The target was the acyl carrier protein from Thiocapsa: MIKAVNIDTLSACIKELFPDAADVIIGSETLLDDIPGWDSMSAVNLQTYLATAFGVTTPEEMLSSETSVGEIIEQIRNG

The starting antibody Fv, numbered sequentially along each chain, was: VH: EVQLVQSGAEVKKPGESLKISCKGSGYDFTEGRIGWVRQMPGKGLEWMGFINPYNSKINYAPSFQGQVTISADKSISTAYLQWSSLKASDTAMYYCARGSPFGRAGVLASWGQGTLVTVSS VL: DIQMTQSPSSLSASVGDRVTITCRASQSISNFLAWYQQKPGKAPKLLIYAASTLQSGVPSRFSGSGSGTDFTLTISSLQPEDFATYYCQQVFERPFTFGQGTKVEIK

Structure prediction before any mutation:
């Protein structure tokens, strides 16, 4: 089922992929580097998960340590 | 309107400590990172690092790691840049700047007016 | 660290001229490039982000282009208030390095 993208649904997806982030409060200013368990291998996994959850393809270079959750939301909504 | 107001100019001697401030207003201070940028006299801009005021996570540029301390007090909407022991080579203009919470980290949309720090014997 | 090299280091131009400034990254940075303007004694001002997106309040005579390693800032018709130093900045990965600057002066 394709979900509507917002901070709550994206946060839930992130916490599903990164269980150690369960108690982290994720806001639009949160960087991927701020998420427990994030590493360089995670970009491909997150890209796949976002495609499944929101029905969109994000460029791989978009999903890096320097990428904010807010930036991802903007990309998915505009993309 | 987003505003960043920095503390006033400082004249210090080598070995002294210093903490300069950057007070944000016109927005939720926990939304958007606060970055610090150095500009030595007659030189270009150098990114020093930034802090996420929401969770206090700090990222330093490698050349500034261990040389300065970045901090924030979100209860008074203020970020800080701090030296424990100043050197003459710390003489520079220091800017704080804020990025959009929805934009790319590192992009600096709103800037403070700068704090001139002069370190001389 | 990603090095950002601007050219030219300085240029002289007349009001009304078309001005072009280039910025080259030492590796691909996609479109994660910002441009700033700085006048003497003032803080930098963001002009363009994401290589080509104009910041709110910036006049339309400013434009940006490029992707990967080669980027261009263009001022289509130079105005008196545009005489300043211009910096590019990569925001692809930390540390978010700036170019060395390009000073635009009155001819």
């Amino acid at each position: 089922m394709i979900k509507a993208v917002n901070i709550d649904t994206l946060s839930a997806c992130i916490k599903e992929l990164f269980p150690d982030a369960a108690d982290v409060i994720i806001g639009s200013e949160t960087l991927l580097d701020d998420i427990p368990g994030w590493d360089s291998m995670s970009a491909v996994n997150l890209q796949t998960y976002l495609a499944t959850a929101f029905g969109v393809t994000t460029p791989e270079e978009m999903l890096s340590s320097e990428t904010s959750v807010g930036e991802i939301i903007e990309q998915i909504r505009n993309g | 309107e987003v505003q960043l107001v920095q503390s006033g100019a400082e004249v210090k001697k080598p070995g002294e400590s210093l903490k300069i401030s950057c007070k944000g207003s016109g927005y939720d201070f926990t939304e958007g990172r606060i970055g610090w940028v150095r500009q030595m006299p007659g030189k270009g801009l150098e990114w020093m690092g930034f802090i996420n005021p929401y969770n206090s996570k700090i990222n330093y540029a490698p050349s500034f790691q261990g040389q300065v301390t970045i901090s924030a007090d979100k209860s008074i909407s203020t970020a800080y840049l701090q030296w424990s022991s100043l050197k003459a080579s710390d003489t520079a203009m220091y800017y704080c700047a804020r990025g959009s919470p929805f934009g790319r980290a590192g992009v600096l949309a709103s800037w403070g007016q700068g704090t001139l720090v002069t370190v001389s014997s | 660290d990603i090095q950002m090299t601007q050219s030219p280091s300085s240029l002289s131009a007349s009001v009304g001229d078309r001005v072009t400034i280039t910025c080259r990254a030492s590796q691909s940075i996609s479109n994660f490039l910002a441009w700033y303007q700085q006048k003497p004694g003032k803080a930098p001002k963001l002009l363009i982000y994401a290589a080509s997106t104009l910041q709110s309040g910036v006049p339309s005579r400013f434009s940006g282009s490029g992707s990967g390693t080669d980027f261009t800032l263009t001022i289509s018709s130079l105005q008196p208030e545009d005489f300043a130093t211009y910096y590019c900045q990569q925001v692809f990965e930390r540390p978010f390095t700036f170019g060395q600057g390009t000073k635009v002066e009155i001819k």

Nothing here was measured; every structure and every effect on binding was predicted by computation.

## Trial 1

Heavy phenylalanine 50 to tyrosine, heavy tyrosine 54 to proline and light arginine 94 to leucine gave a variant expected to bind far less tightly than the starting design. The heavy-chain rings, both in CDR-H2, had rested against target Leu31 and Ile25, respectively. Light Arg94, in CDR-L3, had formed salt bridges with target Asp33 and Glu66, which leucine cannot do. The variant could not be placed reliably on the target, leaving the cause uncertain.

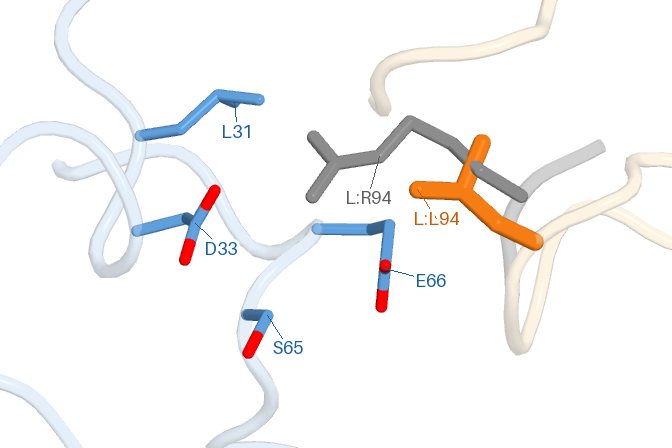
Light arginine 94 to leucine near target Asp33 and Glu66, with the old side chain gray, the new one orange and target residues blue. Here and below, any dashes link polar atoms that lie close in one sampled model; the description keeps to bonds found in a majority of the models.

## Trial 2

The predicted outcome of light serine 30 to tyrosine with light phenylalanine 32 to tyrosine was essentially no change in binding. In CDR-L1, Tyr30 lay against target Glu61, which serine had only grazed. Light Tyr32, like phenylalanine, merely brushed target Glu61, Met62 and Glu71. The starting design remained the current lead.

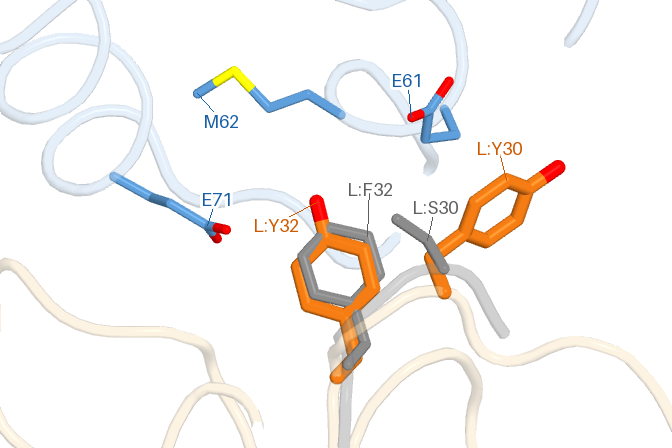
Light serine 30 and phenylalanine 32, each to tyrosine, near target Glu61, Met62 and Glu71.

## Trial 3

Modeling suggested that heavy tyrosine 54 to phenylalanine, light arginine 94 to phenylalanine and light phenylalanine 96 to leucine greatly loosened binding. No dependable complex emerged. Light Arg94 and Phe96 had both pressed against target Glu66, so losing a charge and a ring together may have undermined that patch.

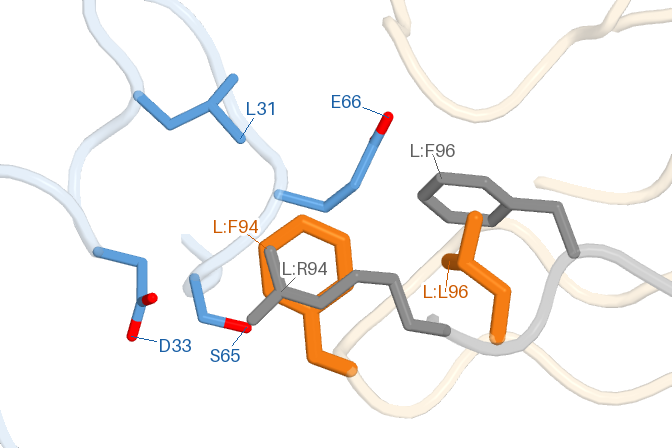
Light arginine 94 to phenylalanine and phenylalanine 96 to leucine, near target Asp33 and Glu66.

## Trial 4

The variant with heavy arginine 33 to lysine, light phenylalanine 32 to histidine and light arginine 94 to lysine was expected to bind much less tightly than the current lead. Heavy Arg33, in CDR-H1, had leaned on target Leu31. Both lysines preserved positive charge, yet the binding arrangement became uncertain. Arginine's reach and broad hydrogen-bonding tip may have mattered, although the histidine could also have been responsible.

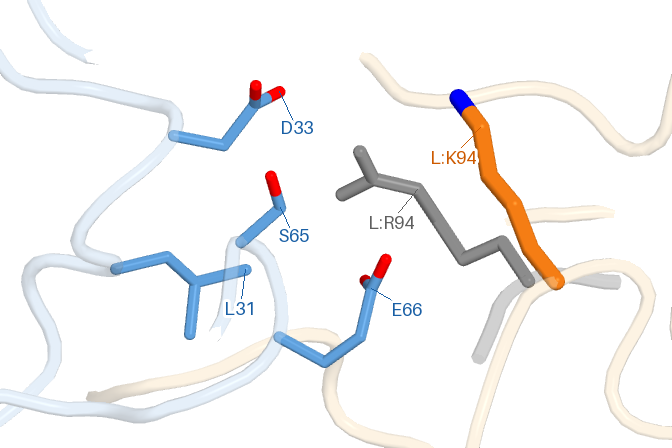
Light arginine 94 to lysine, laid onto the earlier design's pose, near target Asp33 and Glu66.

## Trial 5

The computed outcome of heavy phenylalanine 102 to methionine, light phenylalanine 32 to tyrosine and light phenylalanine 92 to leucine was a large loss of binding, with no trustworthy placement. Heavy Phe102, in CDR-H3, had covered target Ser28, Gly70 and Glu74, whereas the light-chain rings made only glancing contact. Glycine leaves a helix surface exposed, which plausibly suited a flat ring better than flexible methionine.

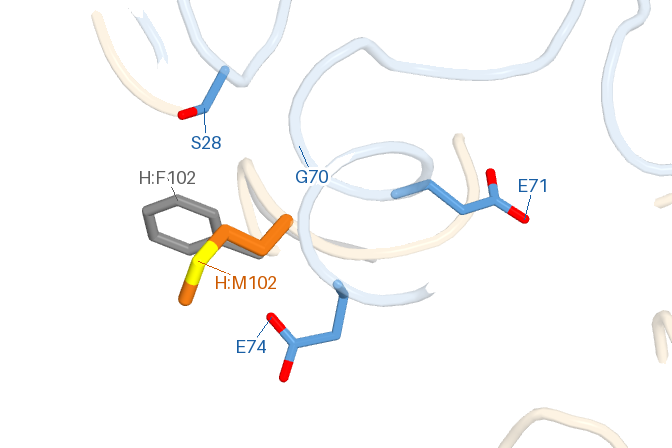
Heavy phenylalanine 102 to methionine, near target Ser28, Gly70 and Glu74.

## Trial 6

The model suggested that heavy asparagine 52 to phenylalanine, heavy arginine 104 to tyrosine and light serine 30 to aspartate sharply weakened binding. Heavy Arg104 had hydrogen-bonded to target Ser64 and Thr67, lain along Glu66 and Glu71, and formed a salt bridge with Glu71. The variant, whose position was unresolved, gave up that charge and added a negative one near target Glu61. Either could have hurt on so acidic a surface.

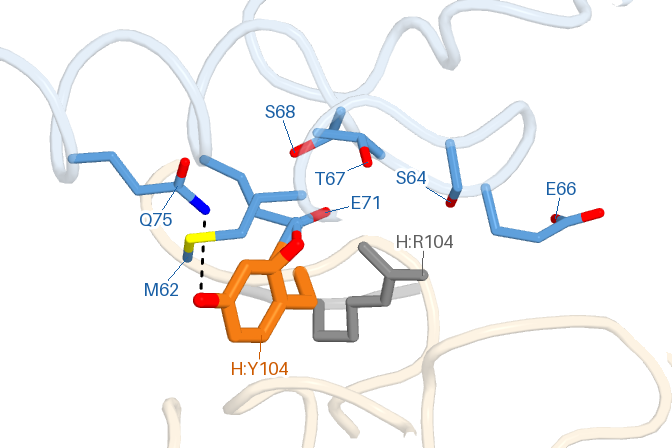
Heavy arginine 104 to tyrosine, near target Ser64, Glu66, Thr67 and Glu71.

## Trial 7

Heavy arginine 33 to glycine, light phenylalanine 32 to leucine and light arginine 94 to phenylalanine produced a variant expected to bind far more weakly than the current lead. No credible complex was found. Glycine offered no side chain for target Leu31, and phenylalanine no charge for target Asp33 and Glu66, though neither effect was isolated.

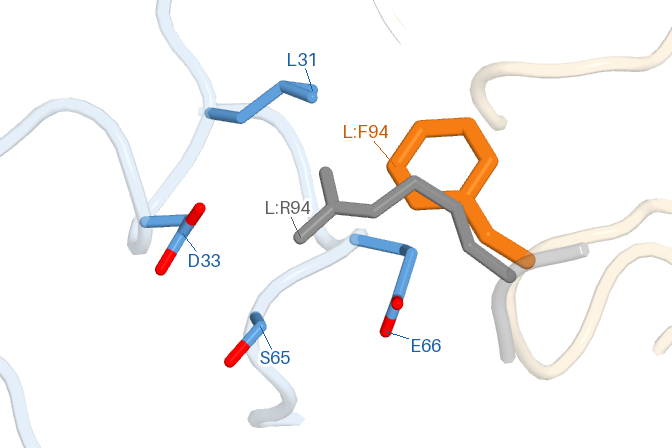
Light arginine 94 to phenylalanine, near target Asp33 and Glu66.

## Trial 8

The predicted outcome of heavy glycine 103 to glutamine with light serine 30 to tyrosine was improved binding. Light Tyr30 again met target Glu61, while heavy Gln103, like glycine, only skimmed target Ser68 and Glu71. Nearby, heavy Pro101 gained contact with target Ser28 and a backbone hydrogen bond to Ser68. Replacing flexible glycine may have settled CDR-H3, but glutamine was not tested alone. This variant became the current lead.

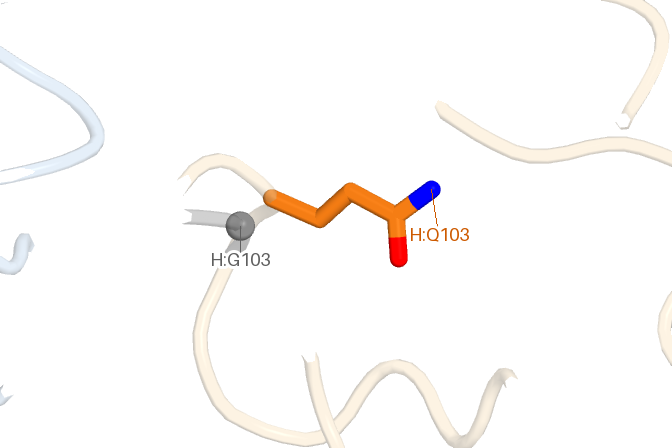
Heavy glycine 103 to glutamine, with no target residue close enough to be drawn.

## Trial 9

Modeling indicated that heavy phenylalanine 102 to tyrosine with light tyrosine 30 to arginine loosened binding severely. The original rings had sat on target Gly70 and Glu74, and on target Glu61, respectively. Without a reliable complex, the contacts could not explain the loss. Adding positive charge near a glutamate was evidently no guarantee of a predicted gain.

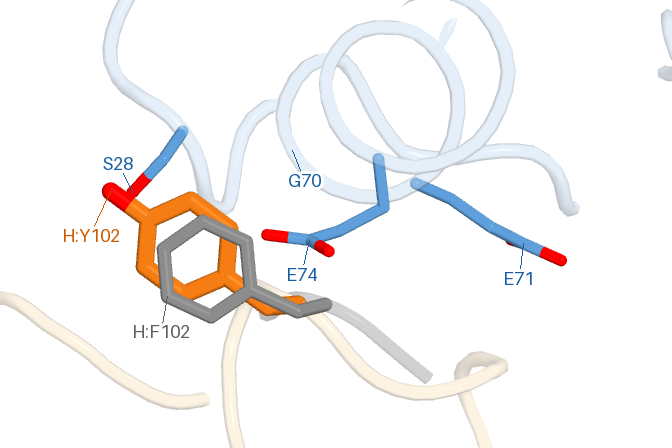
Heavy phenylalanine 102 to tyrosine, near target Gly70 and Glu74.

## Trial 10

The variant carrying heavy proline 101 to aspartate and heavy phenylalanine 102 to methionine was expected to bind less tightly than the current lead. Heavy Asp101 hydrogen-bonded to target Ser28 and, through backbone, Glu29, but lost proline's backbone bonds with target Ser68 and Glu71. Heavy Met102 left target Gly70 and scarcely reached Glu74. The new bonds apparently did not repay the lost hold around that helix.

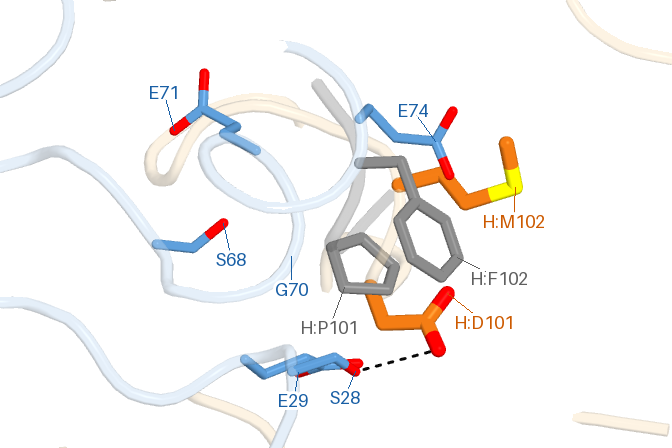
Heavy proline 101 to aspartate and phenylalanine 102 to methionine, near target Ser28, Glu29, Gly70 and Glu74.

## Trial 11

The computed outcome of light glutamate 93 to histidine was no appreciable change in binding. In CDR-L3, histidine formed a hydrogen bond with target Glu66, which glutamate had hardly touched. Light Arg94 already paired with that residue, so another partner perhaps added little. The substitution was not kept.

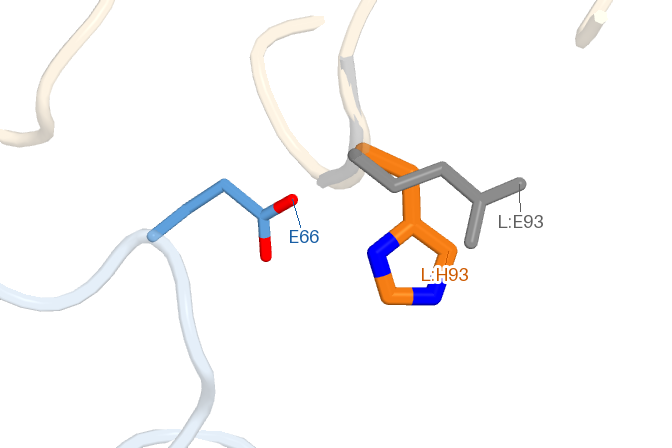
Light glutamate 93 to histidine, beside target Glu66.

## Trial 12

The model suggested that heavy proline 101 to glutamate with heavy phenylalanine 102 to glutamate greatly loosened binding, and it gave no convincing arrangement. Negative charges replaced a rigid proline and an aromatic ring that had faced target Glu29, Glu71 and Glu74. Repulsion and lost packing were both likely contributors.

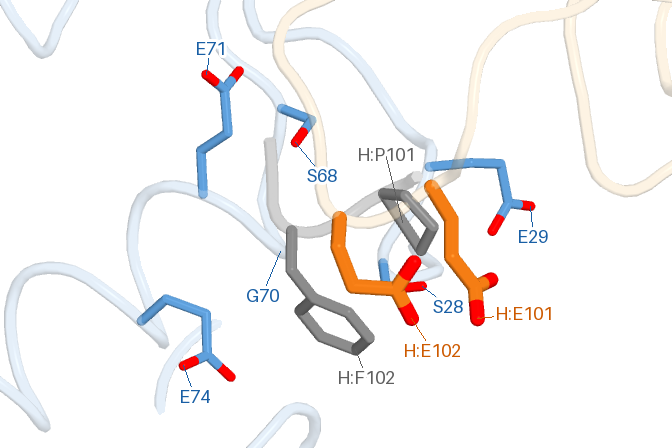
Heavy proline 101 and phenylalanine 102, each to glutamate, near target Glu29, Glu71 and Glu74.

## Trial 13

Heavy asparagine 52 to tyrosine, heavy phenylalanine 102 to tryptophan and light arginine 94 to valine yielded a variant expected to bind less tightly than the current lead. Heavy Tyr52 kept asparagine's hydrogen bond to the target Glu29 backbone and spread over Gly27 to Thr30. Heavy Trp102 extended its reach to target Ser28 and Ile73.

However, light Val94 lost the salt bridges to target Asp33 and Glu66. Heavy Lys57 lost a hydrogen bond to the target Asp33 backbone, and heavy Pro101 let go of target Ser28 and Ser68. The extra aromatic packing seemingly could not compensate.

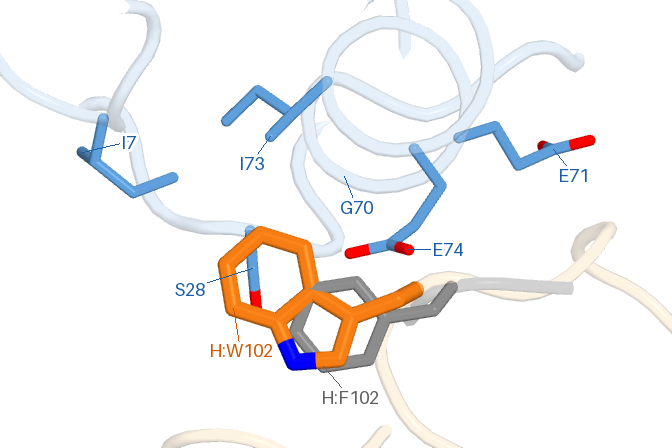
Heavy phenylalanine 102 to tryptophan, near target Ser28, Gly70, Ile73 and Glu74.

## Trial 14

The predicted outcome of heavy alanine 105 to aspartate was a large loss of binding. This small CDR-H3 residue had just grazed target Leu31, Glu66 and Glu71, yet replacing it alone left no reliable complex. Aspartate probably brought unwelcome bulk, negative charge or both between those residues.

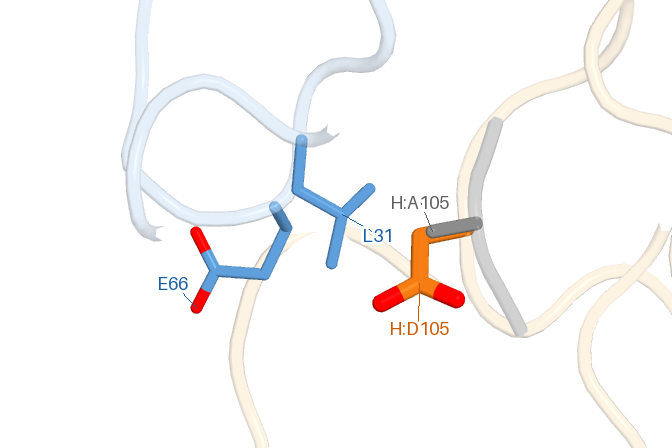
Heavy alanine 105 to aspartate, near target Leu31 and Glu66.

## Trial 15

The modeled complex suggested that heavy tyrosine 54 to glutamine, light asparagine 31 to lysine and light phenylalanine 32 to tyrosine tightened binding. Heavy Gln54 traded packing on target Ile25 for hydrogen bonds to Ser28 and the Glu29 backbone, a good match for an amide. Light Lys31 came within slight reach of target Gln75.

Meanwhile, light Tyr32 sat more loosely on target Glu61 and Met62 than phenylalanine had, and heavy Lys57 lost its bonds to target Asp33. Glutamine offered the most visible explanation for the gain, but was not isolated. All three substitutions entered the current lead.

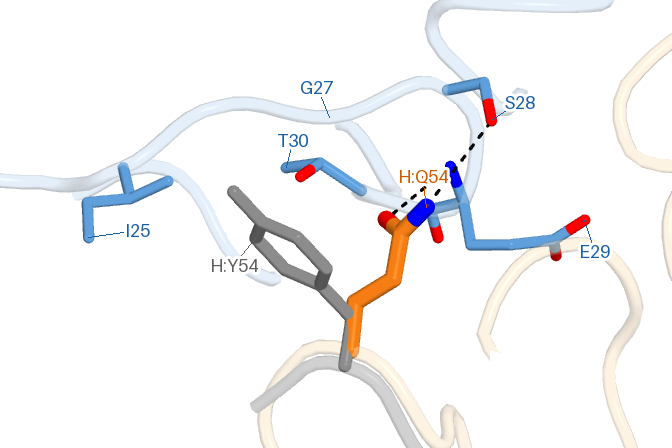
Heavy tyrosine 54 to glutamine, near target Ile25, Ser28 and Glu29.

## Trial 16

The light phenylalanine 92 to methionine variant was expected to bind more tightly than the current lead. This CDR-L3 position still made only faint contact, with target Glu61, Glu66 and now Ser64. Light Tyr32, however, settled against target Met62 and Glu71 and hydrogen-bonded to Glu71. The slimmer, more flexible methionine may have made room for it. The substitution was carried forward.

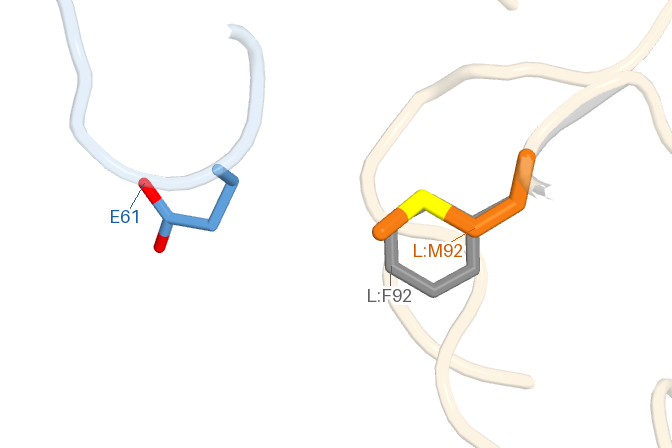
Light phenylalanine 92 to methionine, near target Glu61.

## Trial 17

The computed outcome of heavy alanine 105 to methionine with light tyrosine 30 to threonine was a steep loss of binding, with no dependable placement. Threonine removed the ring lying on target Glu61, while methionine enlarged the side chain near target Leu31 and Glu66. Crowding at heavy position 105 would fit both this result and the aspartate one, although threonine may have shared the blame.

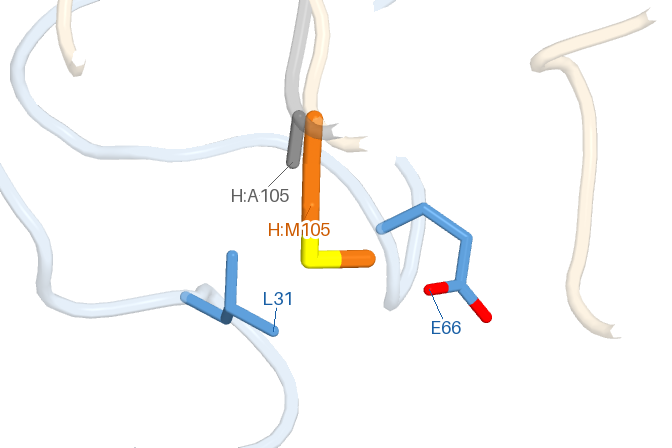
Heavy alanine 105 to methionine, near target Leu31 and Glu66.

## What the predictions favored

The best design came from trial 16: VH: EVQLVQSGAEVKKPGESLKISCKGSGYDFTEGRIGWVRQMPGKGLEWMGFINPQNSKINYAPSFQGQVTISADKSISTAYLQWSSLKASDTAMYYCARGSPFQRAGVLASWGQGTLVTVSS VL: DIQMTQSPSSLSASVGDRVTITCRASQSIYKYLAWYQQKPGKAPKLLIYAASTLQSGVPSRFSGSGSGTDFTLTISSLQPEDFATYYCQQVMERPFTFGQGTKVEIK

It carried heavy Gln54 and Gln103 with light Tyr30, Lys31, Tyr32 and Met92. It was predicted to bind far better than the start, with moderate confidence in its interface.

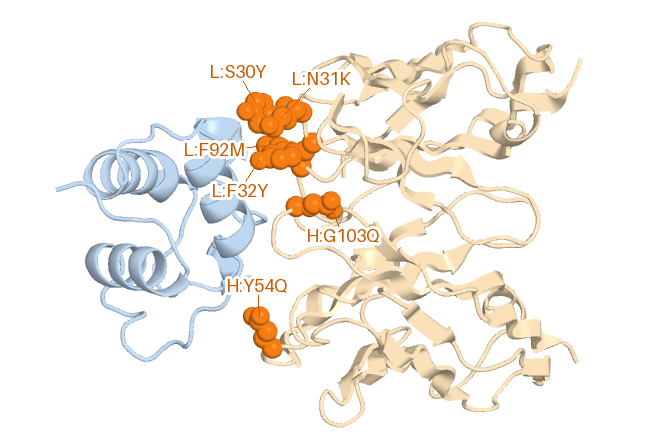
The final complex, with the target pale blue, the binder pale orange and side chains differing from the start as orange spheres.

The predictions favored positive side chains positioned to pair with the target's acids: heavy Arg33 with Glu29 and Asp34, heavy Lys57 with Asp34, heavy Arg104 with Glu71, and light Arg94 with Asp33 and Glu66. Aromatic rings supplied packing, with heavy Phe102 on target Gly70 and Glu74, light Phe96 on Glu66, light Tyr30 on Glu61, and light Tyr32 on Met62 and Glu71. Heavy Gln54 provided an amide for the target's Ser28 and Glu29, and heavy Pro101 made backbone bonds with Ser68 and Glu71.

Positions with little direct contact also counted: the predictions preferred small alanine at heavy 105 and flexible methionine at light 92. They argued against adding acidic residues to CDR-H3, enlarging heavy Ala105, or replacing the interface arginines or heavy Phe102, although most of those warnings rested on combined substitutions.